Student: The target is a DUF7041 domain-containing protein from Bilateria, possibly just one domain of it: MHAVALKLPEFWQEHAAVWFAQAEAQFALRGITQEDTKYFYVVAALNSSTASRVLSLLQDPPEDDKYLALKQLLLETFELSEPERARKLLTLPGWGILNRRS

The starting design is a 76-residue minibinder: SSAESYVAQIIEALRKAGFPGSEEQLEQYKDVLLEDVEELEAEGRKPPSVKEYLRIFAKVMGFSEEEIEAFLEEVQ

In silico complex, binder last:
């Protein structure tokens, strides 16, 4: 009998960084640390549109560090830019970073 | 329930912080998280505090420890 499987929301192409933030928080919550296990859960969350964009990796994944490779590729494929992502988060009211740094 | 309250606090904190996704995506996240917390508690395990959970989220987003601590001081 296997433990109840973690179920992630479907991958958010428009918010890939935020999607990985929630996924990794859930991995930590469930004590999931192994690369192959994380990889499996991420792949299970991809719809056909997302999977087609990263198909070459899915068809021939690296032997080691599968999750890191998939995470990096998804972020590179779907995030607009690091400055725009950082700017959006820094303007959040509860974070206060732009108004409090000197 | 305590699980529902815990999850509601996390989701509300993300909403107040400007979660960039849709309300539908936030609802999907809420449902997944509630199932995970309920399973954890059914196994007799305790989830991290709301602040500890949000720390993990913020670390993945790339904030420094100093930025995270400043933000978490404002979370109820």
């Amino acid at each position: 009998m296997h433990a109840v499987a973690l179920k992630l929301p479907e991958f958010w192409q428009e918010h890939a960084a935020v999607w990985f933030a929630q996924a990794e928080a859930q991995f930590a919550l469930r004590g999931i640390t192994q690369e192959d296990t994380k990889y499996f859960y991420v792949v299970a969350a991809l719809n056909s549109s997302t999977a087609s964009r990263v198909l070459s990796l899915l068809q021939d994944p690296p032997e080691d560090d599968k999750y890191l490779a998939l995470k990096q590729l998804l972020l590179e494929t779907f995030e607009l830019s690091e400055p725009e992502r950082a700017r959006k988060l820094l303007t959040l009211p509860g974070w206060g970073i732009l108004n409090r740094r000197s | 329930s305590s699980a529902e309250s815990y999850v509601a606090q996390i989701i509300e904190a993300l909403r107040k912080a400007g979660f960039p996704g849709s309300e539908e995506q936030l609802e999907q996240y809420k449902d997944v998280l509630l199932e995970d917390v309920e399973e954890l508690e059914a196994e007799g395990r305790k989830p991290p505090s709301v602040k500890e959970y949000l720390r993990i989220f913020a670390k993945v987003m790339g904030f420094s420890e100093e930025e995270i601590e400043a933000f978490l001081e404002e979370v109820q």

How does it sit?

Tutor: All structures here are computed, and every verdict on binding is a prediction from a modelled interface, not a measurement. The binder's second helix runs along target K7, L8, P9 and W12 and reaches R30. Its third helix covers the target helix around A21 and A25, while binder A17, F63 and F71 meet target W95.

Student: What happens with F19R/E67D? Binder loop residue F19 rests on target W12 and V18, and E67, in the fourth helix, touches target I97.

Tutor: The modelled interface deteriorates sharply, leaving no reliable pose. Putting a charge against a hydrophobic patch may be costly, but the two swaps cannot be separated.

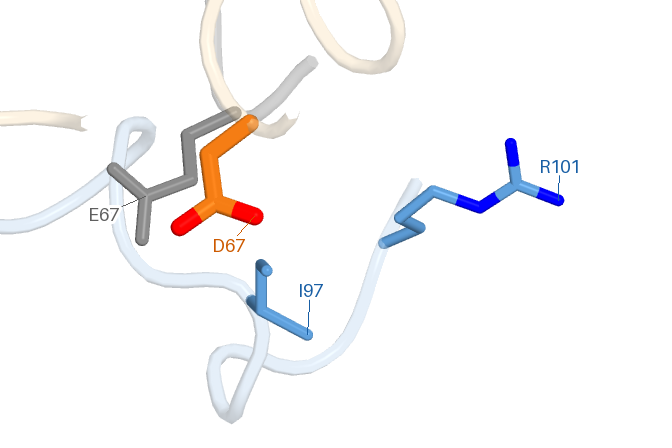
E67D near target I97 and R101, with the old side chain gray, the new one orange and target residues blue. Throughout, dashed lines are the polar contacts of just the one model drawn; the description keeps to bonds found in a majority of the models.

Student: And D36N/F71G? D36, in the second helix, forms a salt bridge with target R30, and F71, in the fourth, lies against target W95.

Tutor: The modelled interface improves, and this mutant becomes the parent sequence, on which further swaps are made. N36 hydrogen-bonds to target Q26 and the backbone of K7, while G71 only grazes W95. Binder Y29 and L33 also gain contact with Q26. An amide can donate hydrogen bonds where aspartate cannot, which may help, though G71 could contribute too.

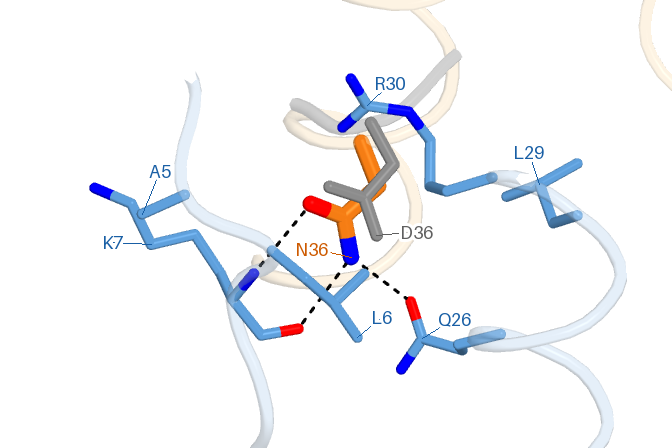
D36N with target K7, Q26 and R30.

Student: Take P20A/Q28E/N36D. Loop residue P20 touches target H15 and V18, with a backbone hydrogen bond to H15. Q28 lies on target P9, and N36 makes the bonds you just described.

Tutor: A large deterioration follows, and no trustworthy pose emerges. Losing the amide or the rigid proline could matter, as could the added negative charge.

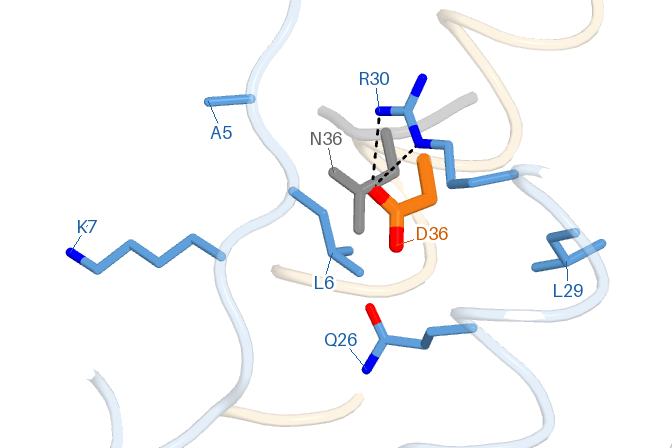
N36D beside target K7, Q26 and R30.

Student: What about L54K/E67R? L54, in the third helix, sits against target W95, while E67 now has no lasting contact.

Tutor: The modelled interface deteriorates greatly. K54 still meets W95 and hydrogen-bonds to the backbone of target G94, and R67 finds no steady partner. Binder E43 loses a salt bridge to target R30, but the contacts leave the size of the drop unexplained.

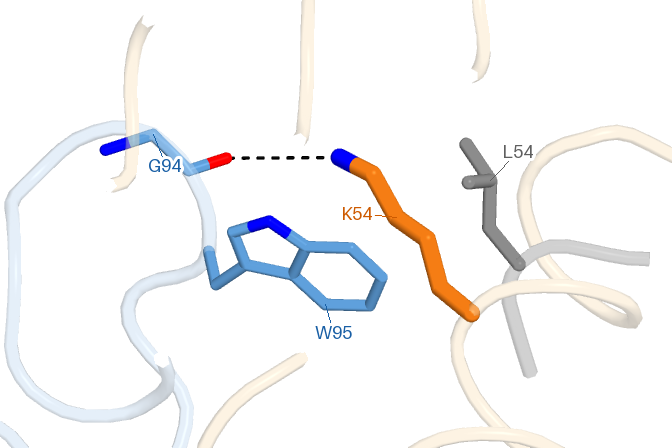
L54K with target G94 and W95.

Student: How does F19L/Y29Q fare? F19 covers target W12 and V18, and Y29, in the second helix, touches target W12, Q22 and Q26.

Tutor: Here the modelled interface deteriorates. L19 keeps only V18, and Q29 loses Q26. Removing two rings probably thins the packing around W12, although neither swap can be singled out.

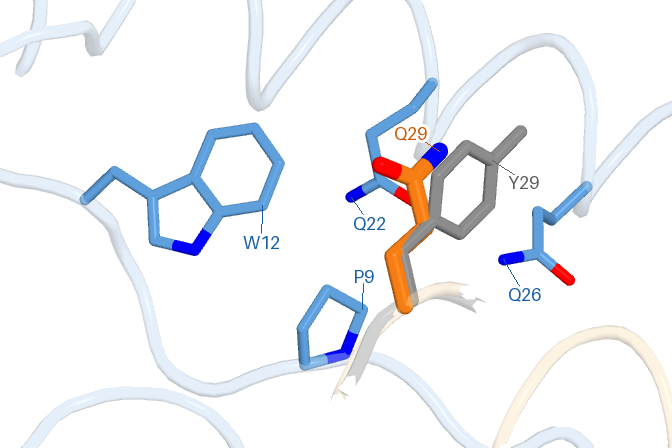
Y29Q among target P9, W12, Q22 and Q26.

Student: Consider Q28Y/L33I/F63W. Q28 touches target P9, L33 touches target Q26, and loop residue F63 has no regular partner in this parent.

Tutor: The deterioration is severe, with no dependable pose to inspect. Two bulkier side chains and a differently branched one might disturb the fit, but that is conjecture.

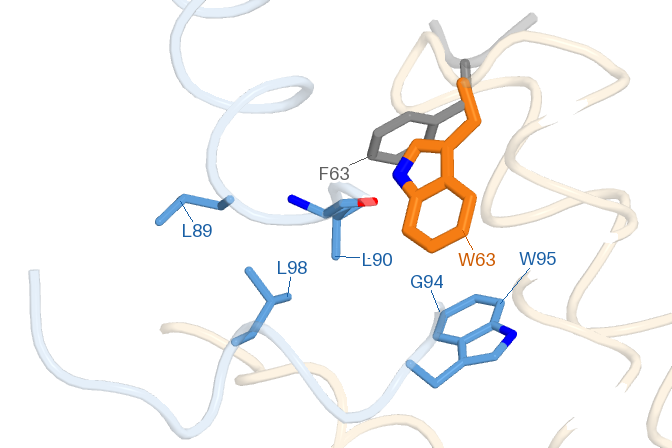
F63W near target L89, L90 and W95.

Student: What does V60E do? That third-helix valine sits against target A21 and E24.

Tutor: It improves the modelled interface and joins the parent sequence. E60 keeps both contacts and adds a salt bridge to target K71, despite lying near the like charge of E24. Binder Y53 also gains contact with target L29. The bridge is a possible reason, though the gain does not prove it.

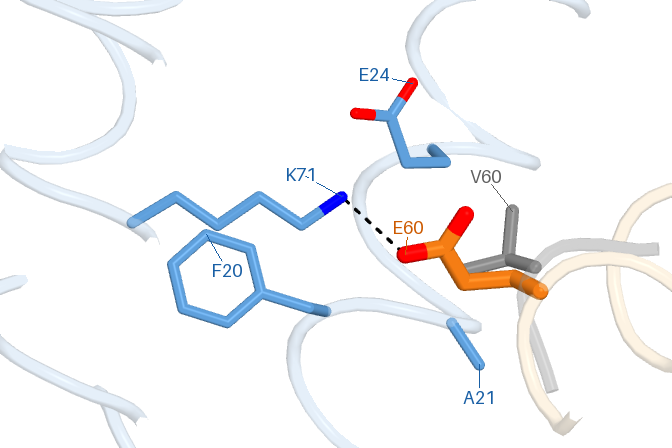
V60E with target A21, E24 and K71.

Student: And Y29L/F57Y/F63Y? Y29 touches target W12, Q22 and Q26. F57, in the third helix, meets target V18, A21, Q22 and L90, and F63 now reaches target R87, L90 and L92.

Tutor: The modelled interface is about the same, so the parent stays. The pose shifts: L29 keeps only Q22, Y57 loses L90, and Y63 has no stable contact. A new hydrogen bond from binder Q28 to target W12 may offset some losses.

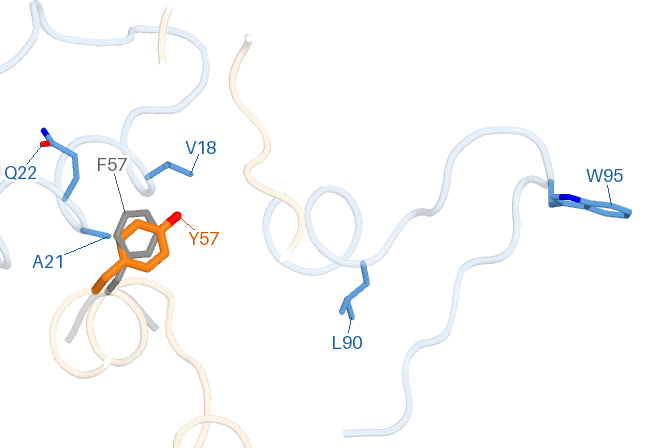
F57Y beside target V18, A21, Q22 and L90.

Student: What about N36D alone? N36 touches target L6 and hydrogen-bonds to Q26 and the K7 backbone.

Tutor: That single swap makes the modelled interface deteriorate sharply. D36 forms a salt bridge with target R30 but gives up both hydrogen bonds, and binder E43 loses its own bridge to R30. This isolates position 36, and suggests that a neutral hydrogen-bond donor suits the site better than an acid.

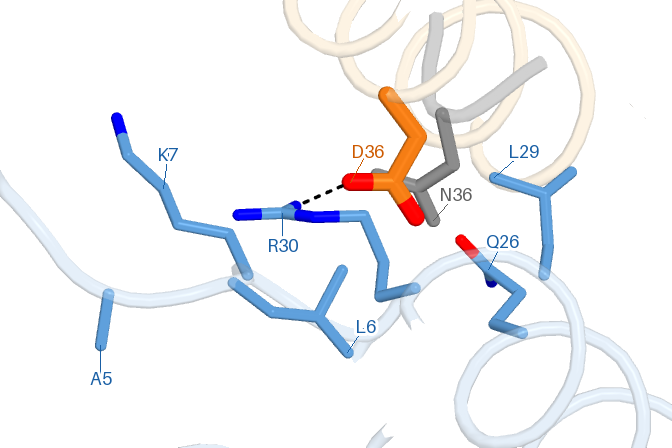
N36D among target L6, K7, Q26 and R30.

Student: How about F19Y/E39I/L54W? F19 lies on target W12 and V18, E39 pairs with target R30, and L54 touches target W95.

Tutor: The modelled interface deteriorates. In a shifted pose, Y19 trades W12 for H15, I39 touches V4 and R30, and W54 meets L92 and W95. Position 19 again loses W12 in a poorer mutant, which hints that this contact matters without isolating it.

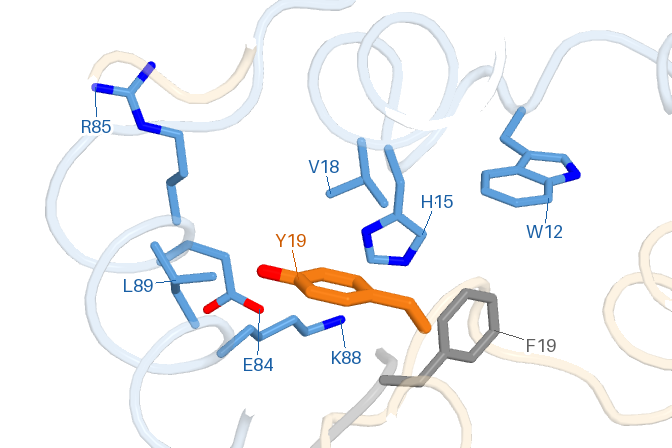
F19Y near target W12, H15 and V18.

Student: Take Q25R/V32T/E39A, all in the second helix. Q25 touches target W12, V32 lies along target K7, L8 and P9, and E39 has its salt bridge to R30.

Tutor: The modelled interface improves, and all three swaps enter the parent sequence. R25 keeps W12 and adds a salt bridge to target E14. T32, similar in shape to valine, keeps the packing and hydrogen-bonds to Q26. A39 touches target V4. The pose shifts, and binder N36 gains a hydrogen bond to R30. Adding polar bonds while preserving packing plausibly helps, but the credit belongs to the set.

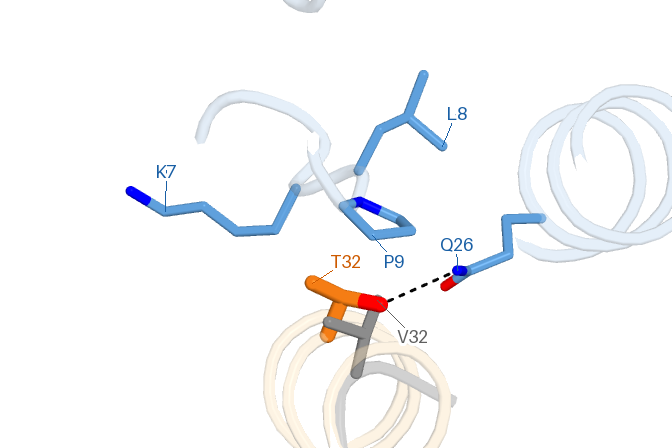
V32T with target K7, L8, P9 and Q26.

Student: What comes of L40A? This second-helix leucine rests on target L29.

Tutor: A deterioration in the modelled interface. A40 only brushes target L29 and R30, and binder I56 loses target A28. Binder R45 gains contacts with R30, but these apparently cannot replace the leucine's hydrophobic packing.

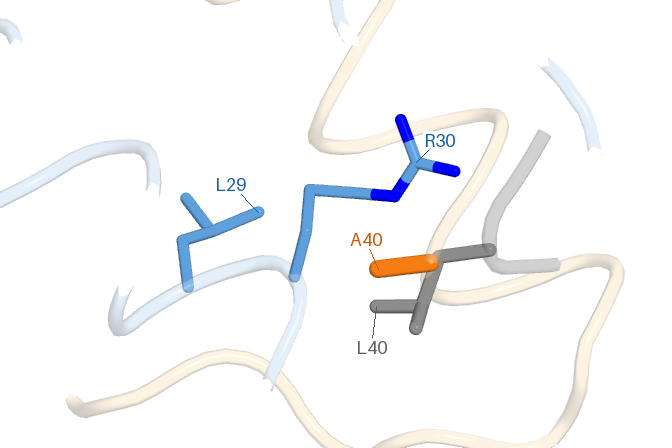
L40A beside target L29 and R30.

Student: And E60A? E60 touches target A21 and E24 and pairs with K71.

Tutor: The modelled interface hardly changes, and E60 stays. A60 touches only A21, so the salt bridge looks dispensable in this parent. Perhaps relief from the repulsion with E24 balances its loss, or the earlier gain came partly from removing valine.

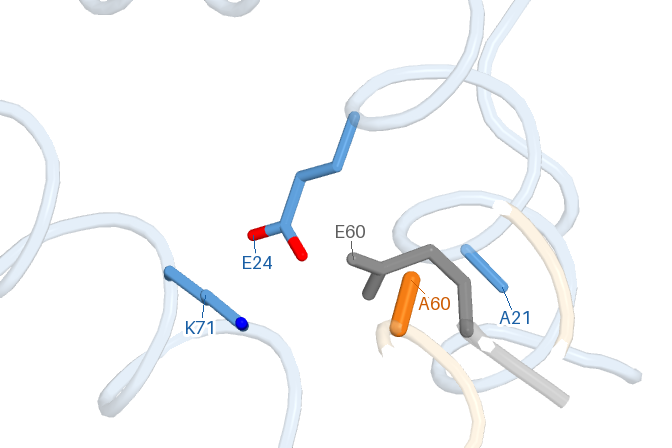
E60A with target A21, E24 and K71.

Student: What of Y6V/G62I/E74Q? Y6, in the first helix, grazes target L29, and loop residue G62 grazes target L89. E74, in the fourth helix, forms a salt bridge with target R100.

Tutor: The modelled interface deteriorates a great deal. V6 and Q74 have no steady partners, while I62 meets target V18 and binder M61 loses both V18 and A21. Isoleucine may displace its neighbour, though the lost salt bridge could also count.

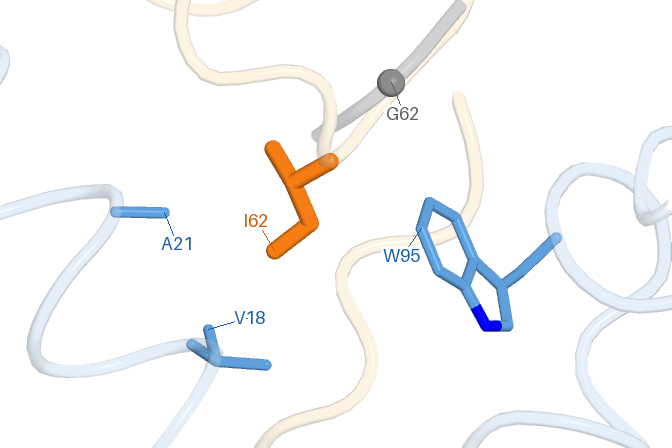
G62I near target V18, A21 and W95, with the old binder laid onto the new pose.

Student: How does Y29I/Y53F do? Y29 contacts target W12, Q22 and Q26, and Y53, in the third helix, sits on target A25.

Tutor: The modelled interface holds about level, and the parent is unchanged. Binder I29 keeps W12 and Q22, while F53 spreads over target A25, Q26 and L29. The phenylalanine may take over the Q26 packing that position 29 gives up.

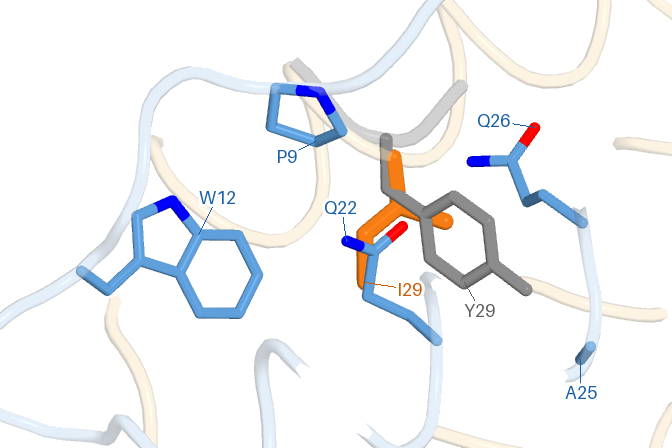
Y29I among target W12, Q22 and Q26.

Student: And Y53F by itself, from the same contact with target A25?

Tutor: Alone, it makes the modelled interface deteriorate. F53 touches only A25, so the contacts do not show why the hydroxyl matters. The wider packing of F53 seems to depend on a smaller residue at binder position 29.

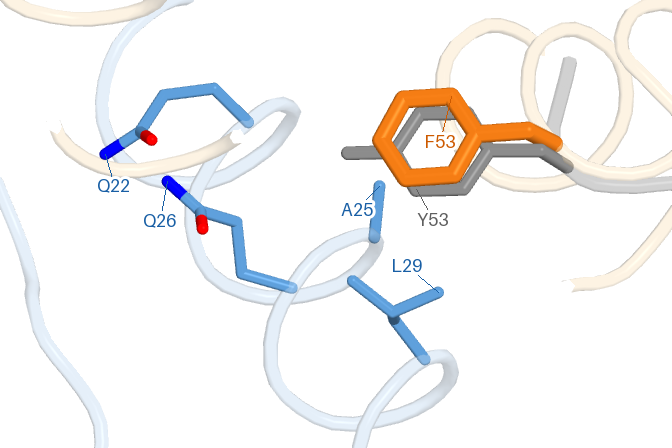
Y53F near target A25, Q26 and L29.

Student: What about I56V? That third-helix residue lies against target A25 and A28.

Tutor: The modelled interface is essentially unchanged, and I56 is kept. Valine reaches both alanines, so the extra carbon appears to add little.

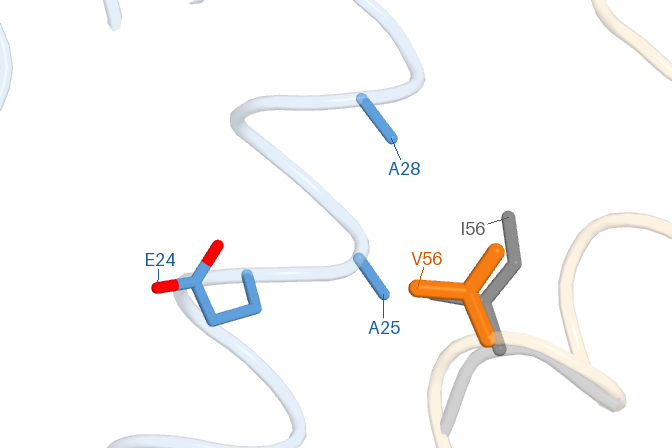
I56V with target E24, A25 and A28.

Student: Consider L40A/A42R. L40 rests on target L29, and nearby A42 has no consistent contact.

Tutor: The modelled interface deteriorates, as with L40A alone. A40 again only skims target L29 and R30, and R42 finds no steady partner. The missing leucine is the likely cause.

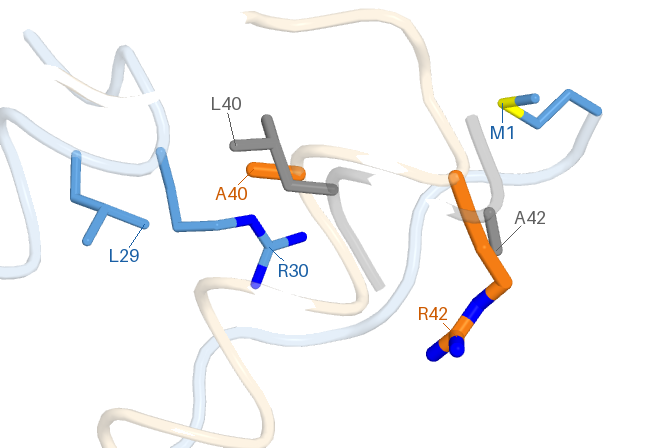
L40A/A42R near target M1, L29 and R30.

Student: And L33A/N36T/F57Q? L33 touches target Q26, N36 bonds to target Q26, R30 and the K7 backbone, and F57 covers target A21 and Q22.

Tutor: There is a large deterioration in the modelled interface. A33 and Q57 make only glancing contact, and T36 keeps the bonds to Q26 and R30 but loses K7. Reduced packing and the missing backbone bond probably combine, in unknown shares.

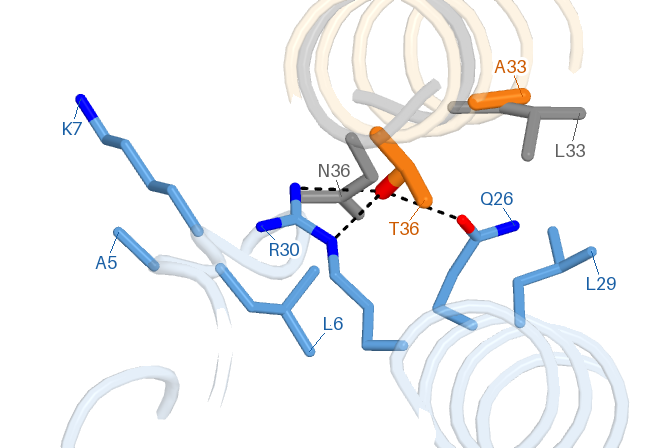
N36T and L33A with target K7, Q26, L29 and R30.

Student: Which design is best overall?

Tutor: The one carrying Q25R/V32T/D36N/E39A/V60E/F71G. Its modelled interface is greatly improved over the start, and its pose is predicted with confidence: SSAESYVAQIIEALRKAGFPGSEERLEQYKDTLLENVEALEAEGRKPPSVKEYLRIFAKEMGFSEEEIEAGLEEVQ

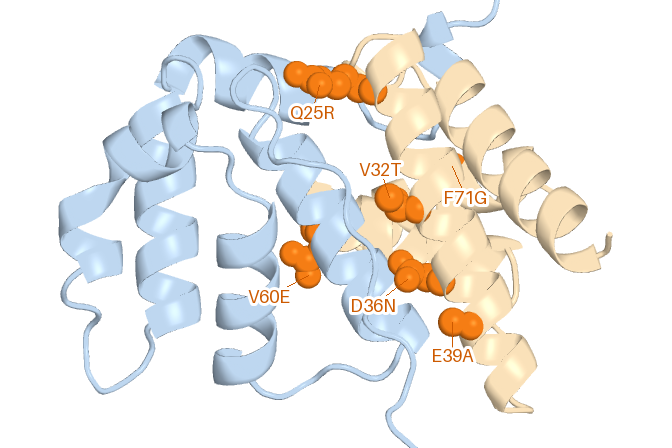
The final complex, with the target pale blue, the binder pale orange and side chains that differ from the start as orange spheres.

Student: So what does this target want from a binder?

Tutor: The predictions most clearly favor asparagine at binder position 36, bonding to target Q26, R30 and the K7 backbone, and leucine at 40, covering target L29. They also prefer tyrosine at 53 while Y29 is present.

Grouped swaps give weaker support to R25 beside target E14, T32 beside Q26, F19 over W12 and V18, and sizeable nonpolar or aromatic side chains at 29, 33 and 57. Position 56 accepts isoleucine or valine. At 60, glutamate beats valine, and alanine does about as well as glutamate.

The predictions argue against aspartate at 36 and alanine at 40, and suggest caution with bulk at 62 or removing the charge at 74. A salt bridge is not automatically a gain here: the favored designs combine well-placed hydrogen bonds with intact hydrophobic packing.